# Minibinder variants against a BD-FAE-like domain-containing protein

The binder covers the N-terminal tail and largely hydrophobic first helix of its target, along with neighboring loops and a helical stretch near the C-terminus. The target is a BD-FAE-like domain-containing protein from Alphaproteobacteria, and the binder is a 90-residue helical miniprotein. Every structure and outcome described here is computed, not measured.

Target sequence: MSFSLVGLLNFASPGDRRSRRLASGLNYGARPKQRLDVYGPRQASGPVPVVIYIYGGAWNEGDRRDFAFVARWLAGLGYLVVVPDYRVLPEVEYPVFLEDCAEAVRWTLQHAAGFGGDASRLALAGHSAGAYNAVMLALQPSYGVADAIDAVVGLSGPYNFYPFDVPISIRTFSGAADPLATQPVNLVSSAAPPMFLASADGDTVVGPQNTVALAHRLREHGVAVIERHFPGFTHPSTLLELGSLLSRRSSLAGEVAEFLAHTLRLAPPDSDAMIGARKEGAGR

Starting binder: MARRRFSRFLFSGNSRLDRWLFSYFPDNSDVLELFLSRVAKRLGLSSPTMRALSSEMQSLLSRYRNGEISSSELLDNFRDVLYDFDDKDD

This is the structural model for those sequences.
Amino acid sequence: MSFSLVGLLNFASPGDRRSRRLASGLNYGARPKQRLDVYGPRQASGPVPVVIYIYGGAWNEGDRRDFAFVARWLAGLGYLVVVPDYRVLPEVEYPVFLEDCAEAVRWTLQHAAGFGGDASRLALAGHSAGAYNAVMLALQPSYGVADAIDAVVGLSGPYNFYPFDVPISIRTFSGAADPLATQPVNLVSSAAPPMFLASADGDTVVGPQNTVALAHRLREHGVAVIERHFPGFTHPSTLLELGSLLSRRSSLAGEVAEFLAHTLRLAPPDSDAMIGARKEGAGR
Amino acid sequence: MARRRFSRFLFSGNSRLDRWLFSYFPDNSDVLELFLSRVAKRLGLSSPTMRALSSEMQSLLSRYRNGEISSSELLDNFRDVLYDFDDKDD
């Protein structure tokens, strides 16, 4: 079995003509899966805010190159975008994939200025397992990057799934000394950054209750949260709406764009830029 | 061949995202039509060729929905249909 729909998806998805890939395969560590790609806007009048997109794949697979469509969409909105690989099962278990993602954040803080990025305005975005990684880095100070993260976009993420009851979560987390500390819902404090959390009502892989639980805990601690649940969506829908060929042009992409622009203080585009951004698959 | 339109998408992989996309199409045939239409446009396929490709793909999805083929067989047959059409649009 050798055919890849993801390859066709990236080929056929509209690249925003306002974006380009600035670098590919830059090392943020010594391991083959410690590489990243950088995307940016073709034009900017000054340093731009930064988004790190962390892909999912059940902590046992993923390839940074498969997510060019998300990265190009965000770059076309005016962000410097970093897409890291990270080590996964069976090579590593919790917390090593989080440590790798933290190294990618540190790399970005150090190097973003060389690509026209302003790392003082930095968000993490992720889907599925990648949303878990993004949220954990923002909530757990021990990874050493929480203070640098100004916003999080979590799409169909697992945030409250203990006790571990499926093979992948058991394999990934069974070595944790404190399994409750693996759960983002147990780590929320008033220091958490604002979050946009979306779920799919038809998601049978990561139930919407994960998003409900995390949003509740954020509100309890006075943290700004936008909580969205999308009817007619399944697990991949919250990813595919973000600049892909397969977007149904729901409101999701526009809402994410608005959240990031507000929290990262993206300069308002001129009238021609607004027309282009609305064509990118903002809701109809 | 440098002129083959679909052969450049032949690579090893059965990623989770590939499997999600293939599980997605059987219940979302309107999205499959959109996907194929935009691929055809980027590749410059003629409208008759695009309609034939769409018909073959919908037939495969119908067989999968009916339990006649597995998800693994669906992926393999998808590849074979694209191979056949890669040779036909001269």
């Amino acid at each position: 079995m050798s055919f890849s729909l993801v390859g066709l998806l990236n080929f056929a998805s509209p690249g925003d003509r306002r974006s380009r890939r600035l670098a590919s395969g830059l090392n943020y560590g010594a391991r083959p899966k410690q590489r990243l790609d950088v995307y940016g806007p073709r034009q900017a009048s000054g340093p731009v805010p930064v988004v790190i997109y962390i892909y999912g794949g059940a902590w046992n697979e993923g390839d940074r190159r498969d997510f060019a469509f998300v990265a190009r969409w965000l770059a076309g909105l005016g962000y410097l975008v970093v897409v890291p690989d990270y080590r996964v099962l069976p090579e590593v278990e919790y917390p090593v994939f989080l440590e790798d993602c933290a190294e990618a954040v540190r790399w970005t803080l150090q190097h973003a200025a060389g690509f026209g990025g302003d790392a003082s305005r930095l968000a993490l975005a992720g889907h599925s397992a990648g949303a878990y990684n993004a949220v954990m880095l923002a909530l757990q100070p021990s990874y050493g990057v929480a203070d640098a993260i100004d916003a999080v976009v979590g799409l169909s993420g697992p945030y409250n799934f203990y006790p571990f009851d499926v093979p992948i979560s058991i394999r990934t987390f069974s070595g944790a000394a404190d399994p409750l500390a693996t759960q983002p819902v147990n780590l929320v404090s008033s220091a958490a950054p604002p979050m946009f959390l979306a779920s799919a009502d038809g998601d049978t892989v990561v139930g919407p209750q994960n998003t409900v639980a995390l949003a509740h805990r954020l509100r309890e601690h006075g943290v700004a949260v936008i909580e969205r649940h999308f009817p007619g969506f399944t697990h991949p829908s919250t990813l595919l709406e973000l600049g892909s060929l397969l977007s149904r042009r729901s409101s999701l992409a526009g809402e994410v764009a608005e959240f990031l622009a507000h929290t990262l203080r993206l300069a308002p585009p001129d009238s021609d830029a607004m027309i282009g951004a609305r064509k990118e698959g903002a809701g109809r | 061949m440098a002129r083959r339109r679909f052969s450049r998408f032949l690579f090893s992989g059965n990623s989770r995202l590939d499997r999600w996309l293939f599980s997605y199409f059987p219940d979302n045939s309107d999205v499959l039509e959109l996907f194929l239409s935009r691929v055809a446009k980027r590749l410059g396929l003629s409208s008759p060729t695009m309609r034939a490709l769409s018909s073959e793909m919908q037939s495969l999805l119908s067989r999968y929905r009916n339990g006649e083929i597995s998800s693994s067989e669906l992926l393999d047959n998808f590849r074979d249909v694209l191979y056949d059409f890669d040779d036909k649009d001269d």

All mutations are in the binder. Each variant is compared with the reference, the best design up to that point.

## Leu17Ala + Asn28Ser + Arg38Glu

Leu17Ala + Asn28Ser + Arg38Glu is predicted to weaken binding and is dropped. In the starting binder, Leu17 of helix 2 rests against target Val6, Phe67 and Leu239. Loop residue Asn28 hydrogen-bonds to target Arg248, and Arg38 of helix 3 to the backbone of target Leu245. The variant cannot be placed reliably. Alanine may underfill the hydrophobic patch, but the three effects are inseparable.

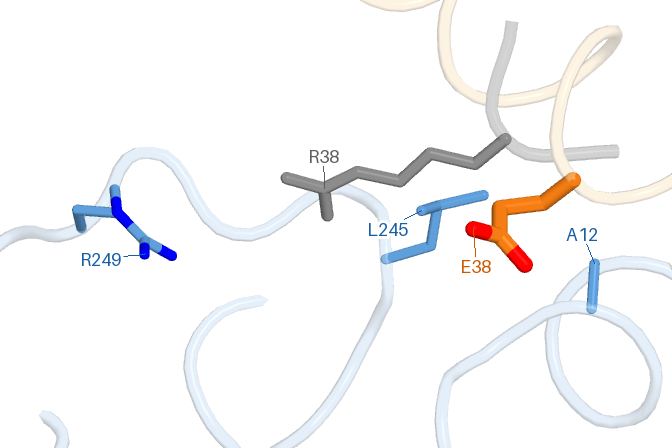
Arg38Glu near target Ala12, Leu245 and Arg249, with the old side chain gray, the new one orange and target residues blue. Only one of the repeated predictions is pictured each time, with dashes for its possible hydrogen bonds; some don't hold up in repeat predictions, and the text doesn't count them.

## Arg79Glu

Arg79Glu leaves predicted binding about the same, so the reference stands. Arg79, in helix 5, lies against target Phe3. A positive charge seems unnecessary here, although the variant's binding geometry is uncertain.

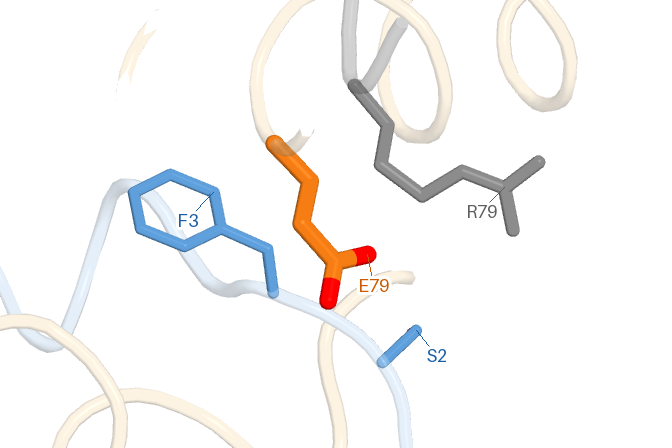
Arg79Glu beside target Ser2 and Phe3.

## Phe11Ser

Phe11Ser is expected to enhance affinity and becomes the reference. This loop residue keeps its main-chain hydrogen bond with target Ser2 but gives up the ring's contacts with target Ser4 and Gly7. Binder Phe78 also loses touch with target Leu5. Lost contacts do not explain the gain, though a small polar residue may fit better beside the target's tail.

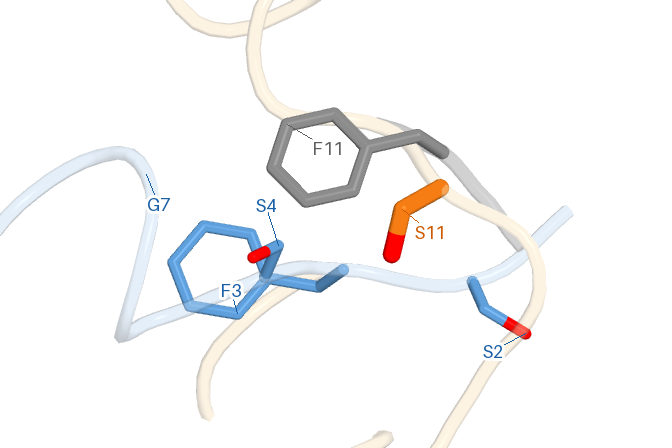
Phe11Ser with target Ser2, Phe3, Ser4 and Gly7.

## Asp18Glu + Val31Ala

With Asp18Glu + Val31Ala the modelled interaction gets stronger, and both mutations are kept. Asp18 of helix 2 hydrogen-bonds to the backbone of target Leu5 and Val6, at the start of a helix, where free amide groups suit a carboxylate. Glu18 preserves this cap, adding a hydrogen bond to target Ser4 and packing against target Val6. Position 31, in helix 3, only grazes target Leu246 before and after.

Elsewhere, binder Tyr24 meets target Ser237, and binder Arg79 leaves target Phe3. Glutamate's longer reach is a plausible cause, but is not tested alone.

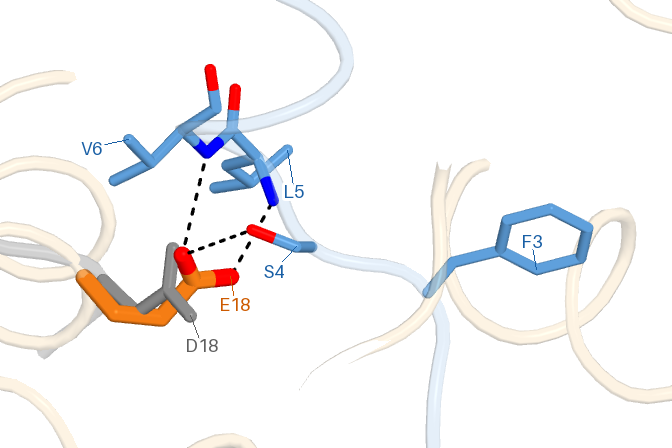
Asp18Glu with target Ser4, Leu5 and Val6.

## Phe25Tyr

Phe25Tyr is strongly disfavored by the calculation and is discarded. Phe25, in helix 2, brushes target Leu5 and Leu246, while the variant has no dependable placement. Such light contacts hardly explain so large an effect, though a hydroxyl may be costly among leucines.

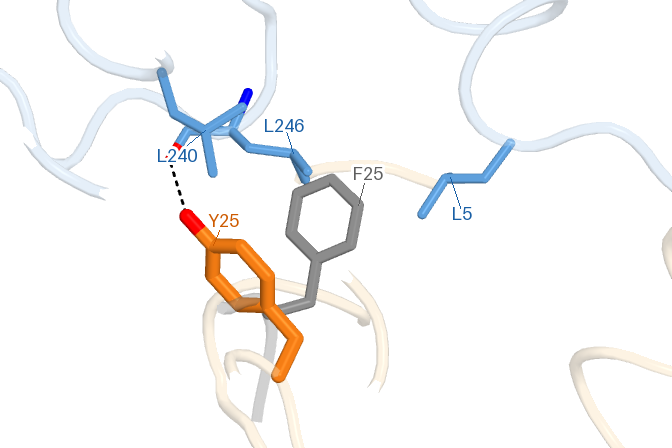
Phe25Tyr near target Leu5, Leu240 and Leu246.

## Gly13Leu

Gly13Leu is expected to reduce affinity greatly, so glycine stays. This loop position has no stable contact with the target, and the variant's complex is uncertain. The loop may need glycine's small size or unusual backbone angles.

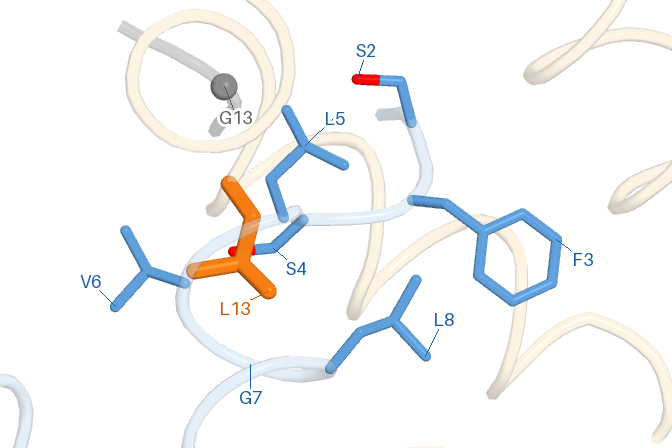
Gly13Leu overlaid on the reference pose, with target Ser2 through Leu8.

## Arg4Pro + Leu21Phe

The modelled interaction gets much weaker with Arg4Pro + Leu21Phe, and neither is kept. Binder Arg4 has no lasting target contact, whereas Leu21 of helix 2 nestles among target Leu5, Val6 and Leu240. No trustworthy arrangement emerges for the variant. Proline could disturb helix 1, or the ring could overcrowd the leucine's site.

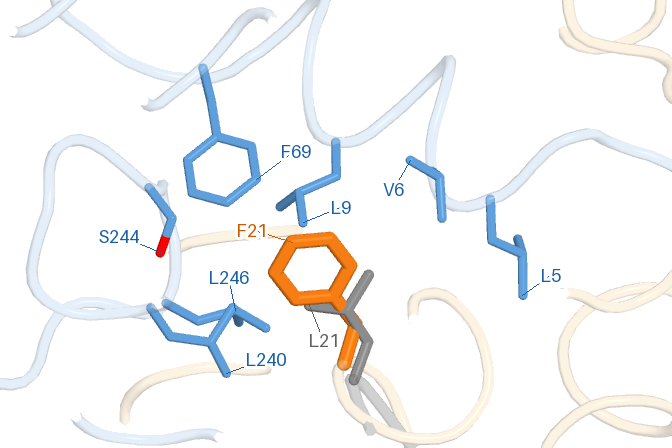
Leu21Phe among target Leu5, Val6, Leu9 and Leu240.

## Ser11Asn

Ser11Asn is predicted to weaken binding, so serine remains. Both residues make the same main-chain hydrogen bond with target Ser2, leaving the difference unexplained by contacts. Serine's advantage over both asparagine and phenylalanine suggests that small size matters in this loop position.

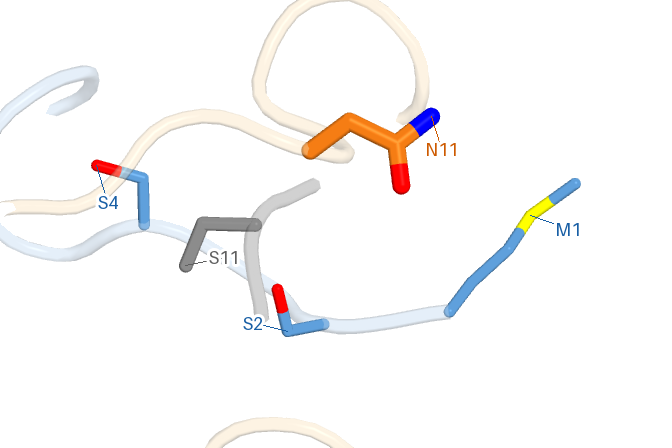
Ser11Asn beside target Met1, Ser2 and Ser4.

## Phe9Tyr + Leu17Met

The calculation strongly disfavors Phe9Tyr + Leu17Met, and the reference is unchanged. Loop residue Phe9 touches target Gly7, Leu8 and Phe11 and shares a backbone hydrogen bond with target Ser4. Tyr9 retains only the contact with target Phe11. Met17 keeps target Val6 and Phe67, and trades target Asp66 for Phe69, Leu239 and Leu240.

Binder Arg19 gains a salt bridge with target Glu61, but binder Arg16 and Glu18 lose hydrogen bonds to target Gly57 and Val6, respectively, and binder Arg38 nears the like charge of target Arg248. These changes may outweigh the added packing, though neither mutation can be blamed alone.

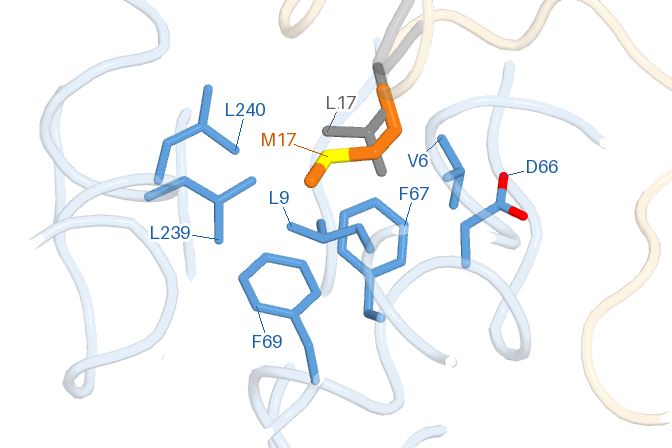
Leu17Met with target Val6, Phe67, Phe69, Leu239 and Leu240.

## Ser23Leu

Ser23Leu is expected to reduce affinity sharply and is set aside. Ser23, in helix 2, only skims target Pro236, and the leucine variant finds no well-defined position. The contacts offer no clear explanation.

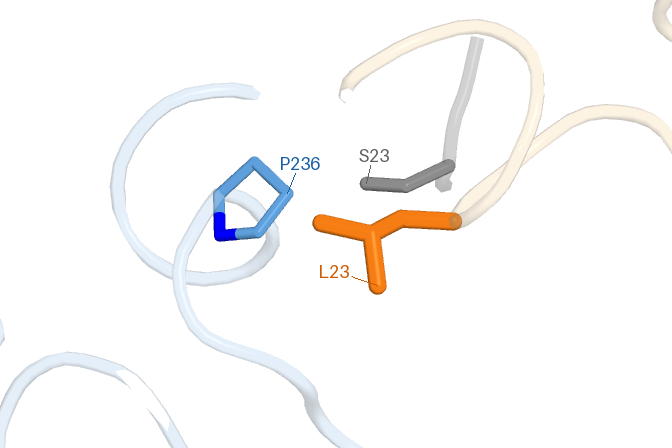
Ser23Leu beside target Pro236.

## Leu10Arg + Arg16Glu + Leu82Ala

Leu10Arg + Arg16Glu + Leu82Ala is predicted to weaken binding greatly and is not retained. Leu10 in the binder's loop covers target Met1, Ser2 and Phe3, and Leu82 of helix 5 also meets that Phe3. Arg16 of helix 2 hydrogen-bonds to target Gly57 and Asn60 and forms a salt bridge with target Glu61. The variant's pose is unreliable, but charge repulsion and lost hydrophobic cover could both contribute.

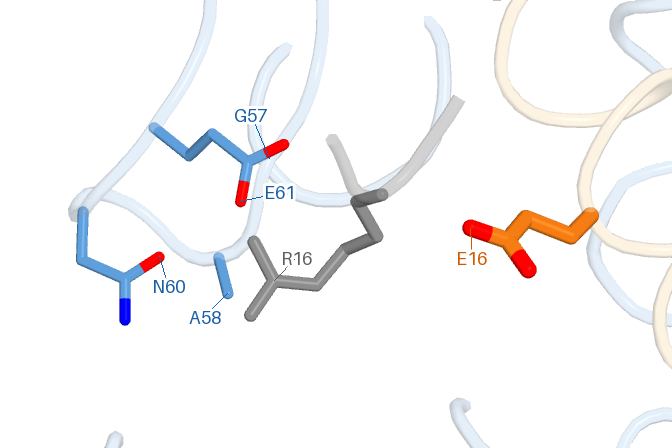
Arg16Glu overlaid on the reference pose, with target Gly57, Asn60 and Glu61.

## Phe6Leu + Val39Thr

Phe6Leu + Val39Thr makes the modelled interaction far weaker and is dropped. Phe6 of helix 1 contacts target Phe3, and Val39 of helix 3 contacts target Leu8. The variant cannot be positioned with confidence. Removing a ring or adding a hydroxyl may spoil this nonpolar packing.

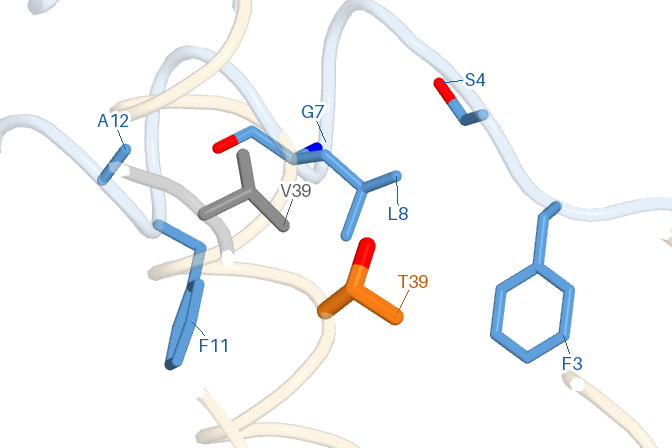
Val39Thr overlaid on the reference pose, with target Leu8, Phe11 and Ala12.

## Phe9Tyr + Arg38Gly + Leu61Phe

Phe9Tyr + Arg38Gly + Leu61Phe is predicted to strengthen binding greatly and becomes the reference. Tyr9 keeps target Gly7 and Phe11 and adds target Asn10, while losing target Leu8 and the backbone bond to target Ser4. Gly38 only grazes target Ala12 and Leu245, where arginine packs more fully. In helix 4, Phe61 reaches target Leu5, whereas Leu61 has no consistent target contact.

Binder Arg5 and Phe6 replace binder Arg8 against target Phe11. Binder Tyr24 gains a hydrogen bond to target Arg249, while binder Glu18 loses one to target Ser4. Better enclosure of the target helix and less positive charge near its arginines may both help, but no mutation is isolated. Tyr9 occurs in both a favored and a disfavored variant, so the accompanying mutations evidently matter.

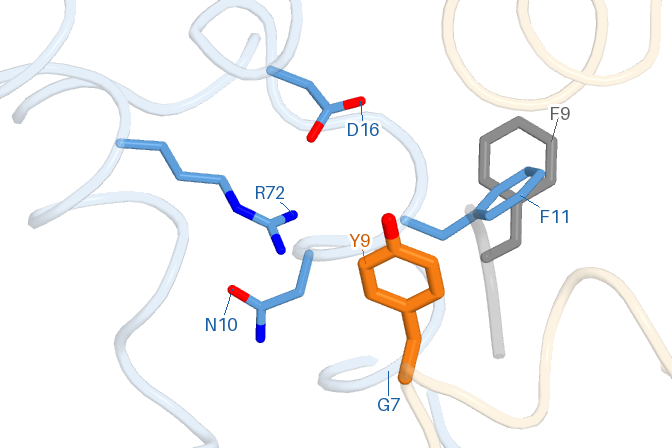
Phe9Tyr with the previous binder overlaid on the new pose, near target Gly7, Asn10 and Phe11.

## Arg16Lys + Tyr24Phe + Arg79Tyr

Arg16Lys + Tyr24Phe + Arg79Tyr is heavily disfavored by the calculation and is discarded. In the reference, Arg16 bonds with target Gly57, Asn60 and Glu61, Tyr24 of helix 2 hydrogen-bonds to target Glu241 and Arg249, and binder Arg79 touches target Phe3. The new contacts are uncertain. Lysine offers fewer hydrogen-bond donors and phenylalanine lacks the hydroxyl, so either polar network may suffer.

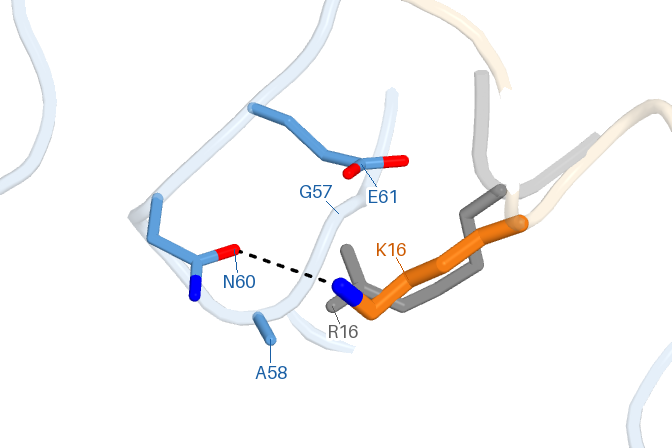
Arg16Lys with target Gly57, Asn60 and Glu61.

## Leu10Val + Trp20Ser

Leu10Val + Trp20Ser is expected to reduce affinity greatly and is not kept. Binder Leu10 lies on target Met1 and Ser2, and Trp20 of helix 2 on target His127, His235 and Pro236. Neither smaller replacement holds a steady contact. The binder shifts and its Ser11 loses the bond to target Ser2, suggesting that one or both larger residues act as anchors.

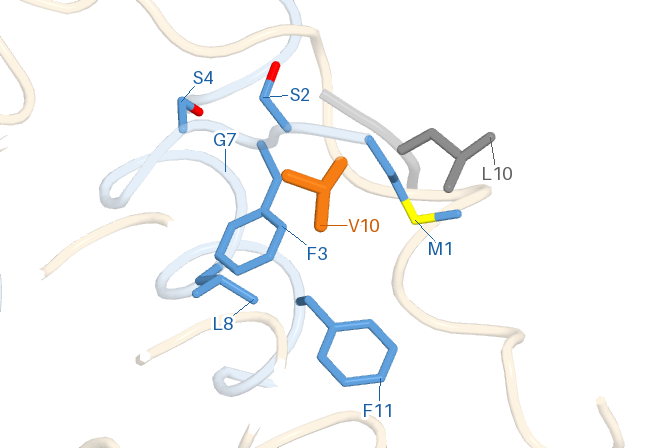
Leu10Val near target Met1, Ser2 and Phe3.

## The resulting design

The best design overall carries Phe9Tyr + Phe11Ser + Asp18Glu + Val31Ala + Arg38Gly + Leu61Phe. Its interface is confidently modelled, and its predicted binding is far stronger than the starting binder's.

Final binder: MARRRFSRYLSSGNSRLERWLFSYFPDNSDALELFLSGVAKRLGLSSPTMRALSSEMQSLFSRYRNGEISSSELLDNFRDVLYDFDDKDD

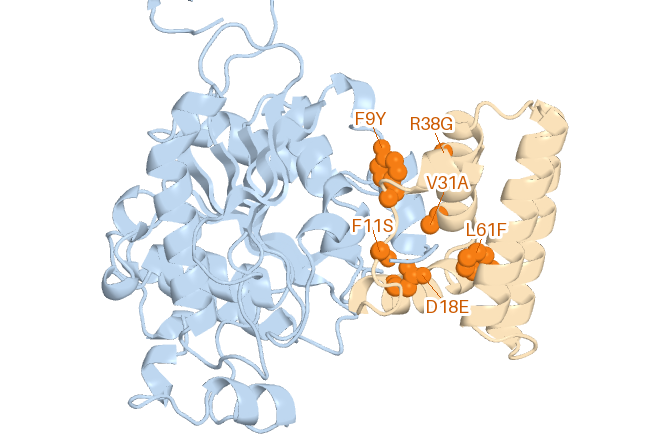
The final complex, with the target pale blue, the binder pale orange and side chains that differ from the start as orange spheres.

## What this target wants from a binder

The predictions favor a hydrophobic wrap around target Phe3, Leu5, Val6, Leu8 and Phe11. The binder supplies it through aromatic residues at positions 6, 9, 22, 25, 35, 61 and 78, and aliphatic ones at 17, 21, 39 and 82. Binder Leu10 covers the target's tail, and binder Trp20 lays a broad ring against target His127 and His235.

The favored polar residues on the binder are a small serine at 11, a helix-capping glutamate at 18, arginine at 16 facing target Glu61, and tyrosine at 24 bridging target Glu241 and Arg249. Many of these preferences rest on modelled contacts or combined mutations.

Single mutations argue against larger residues at binder position 11, leucine at 13 or 23, and tyrosine at 25. More tentatively, the predictions disfavor shrinking the hydrophobic anchors, enlarging binder Leu21 or replacing binder Arg16.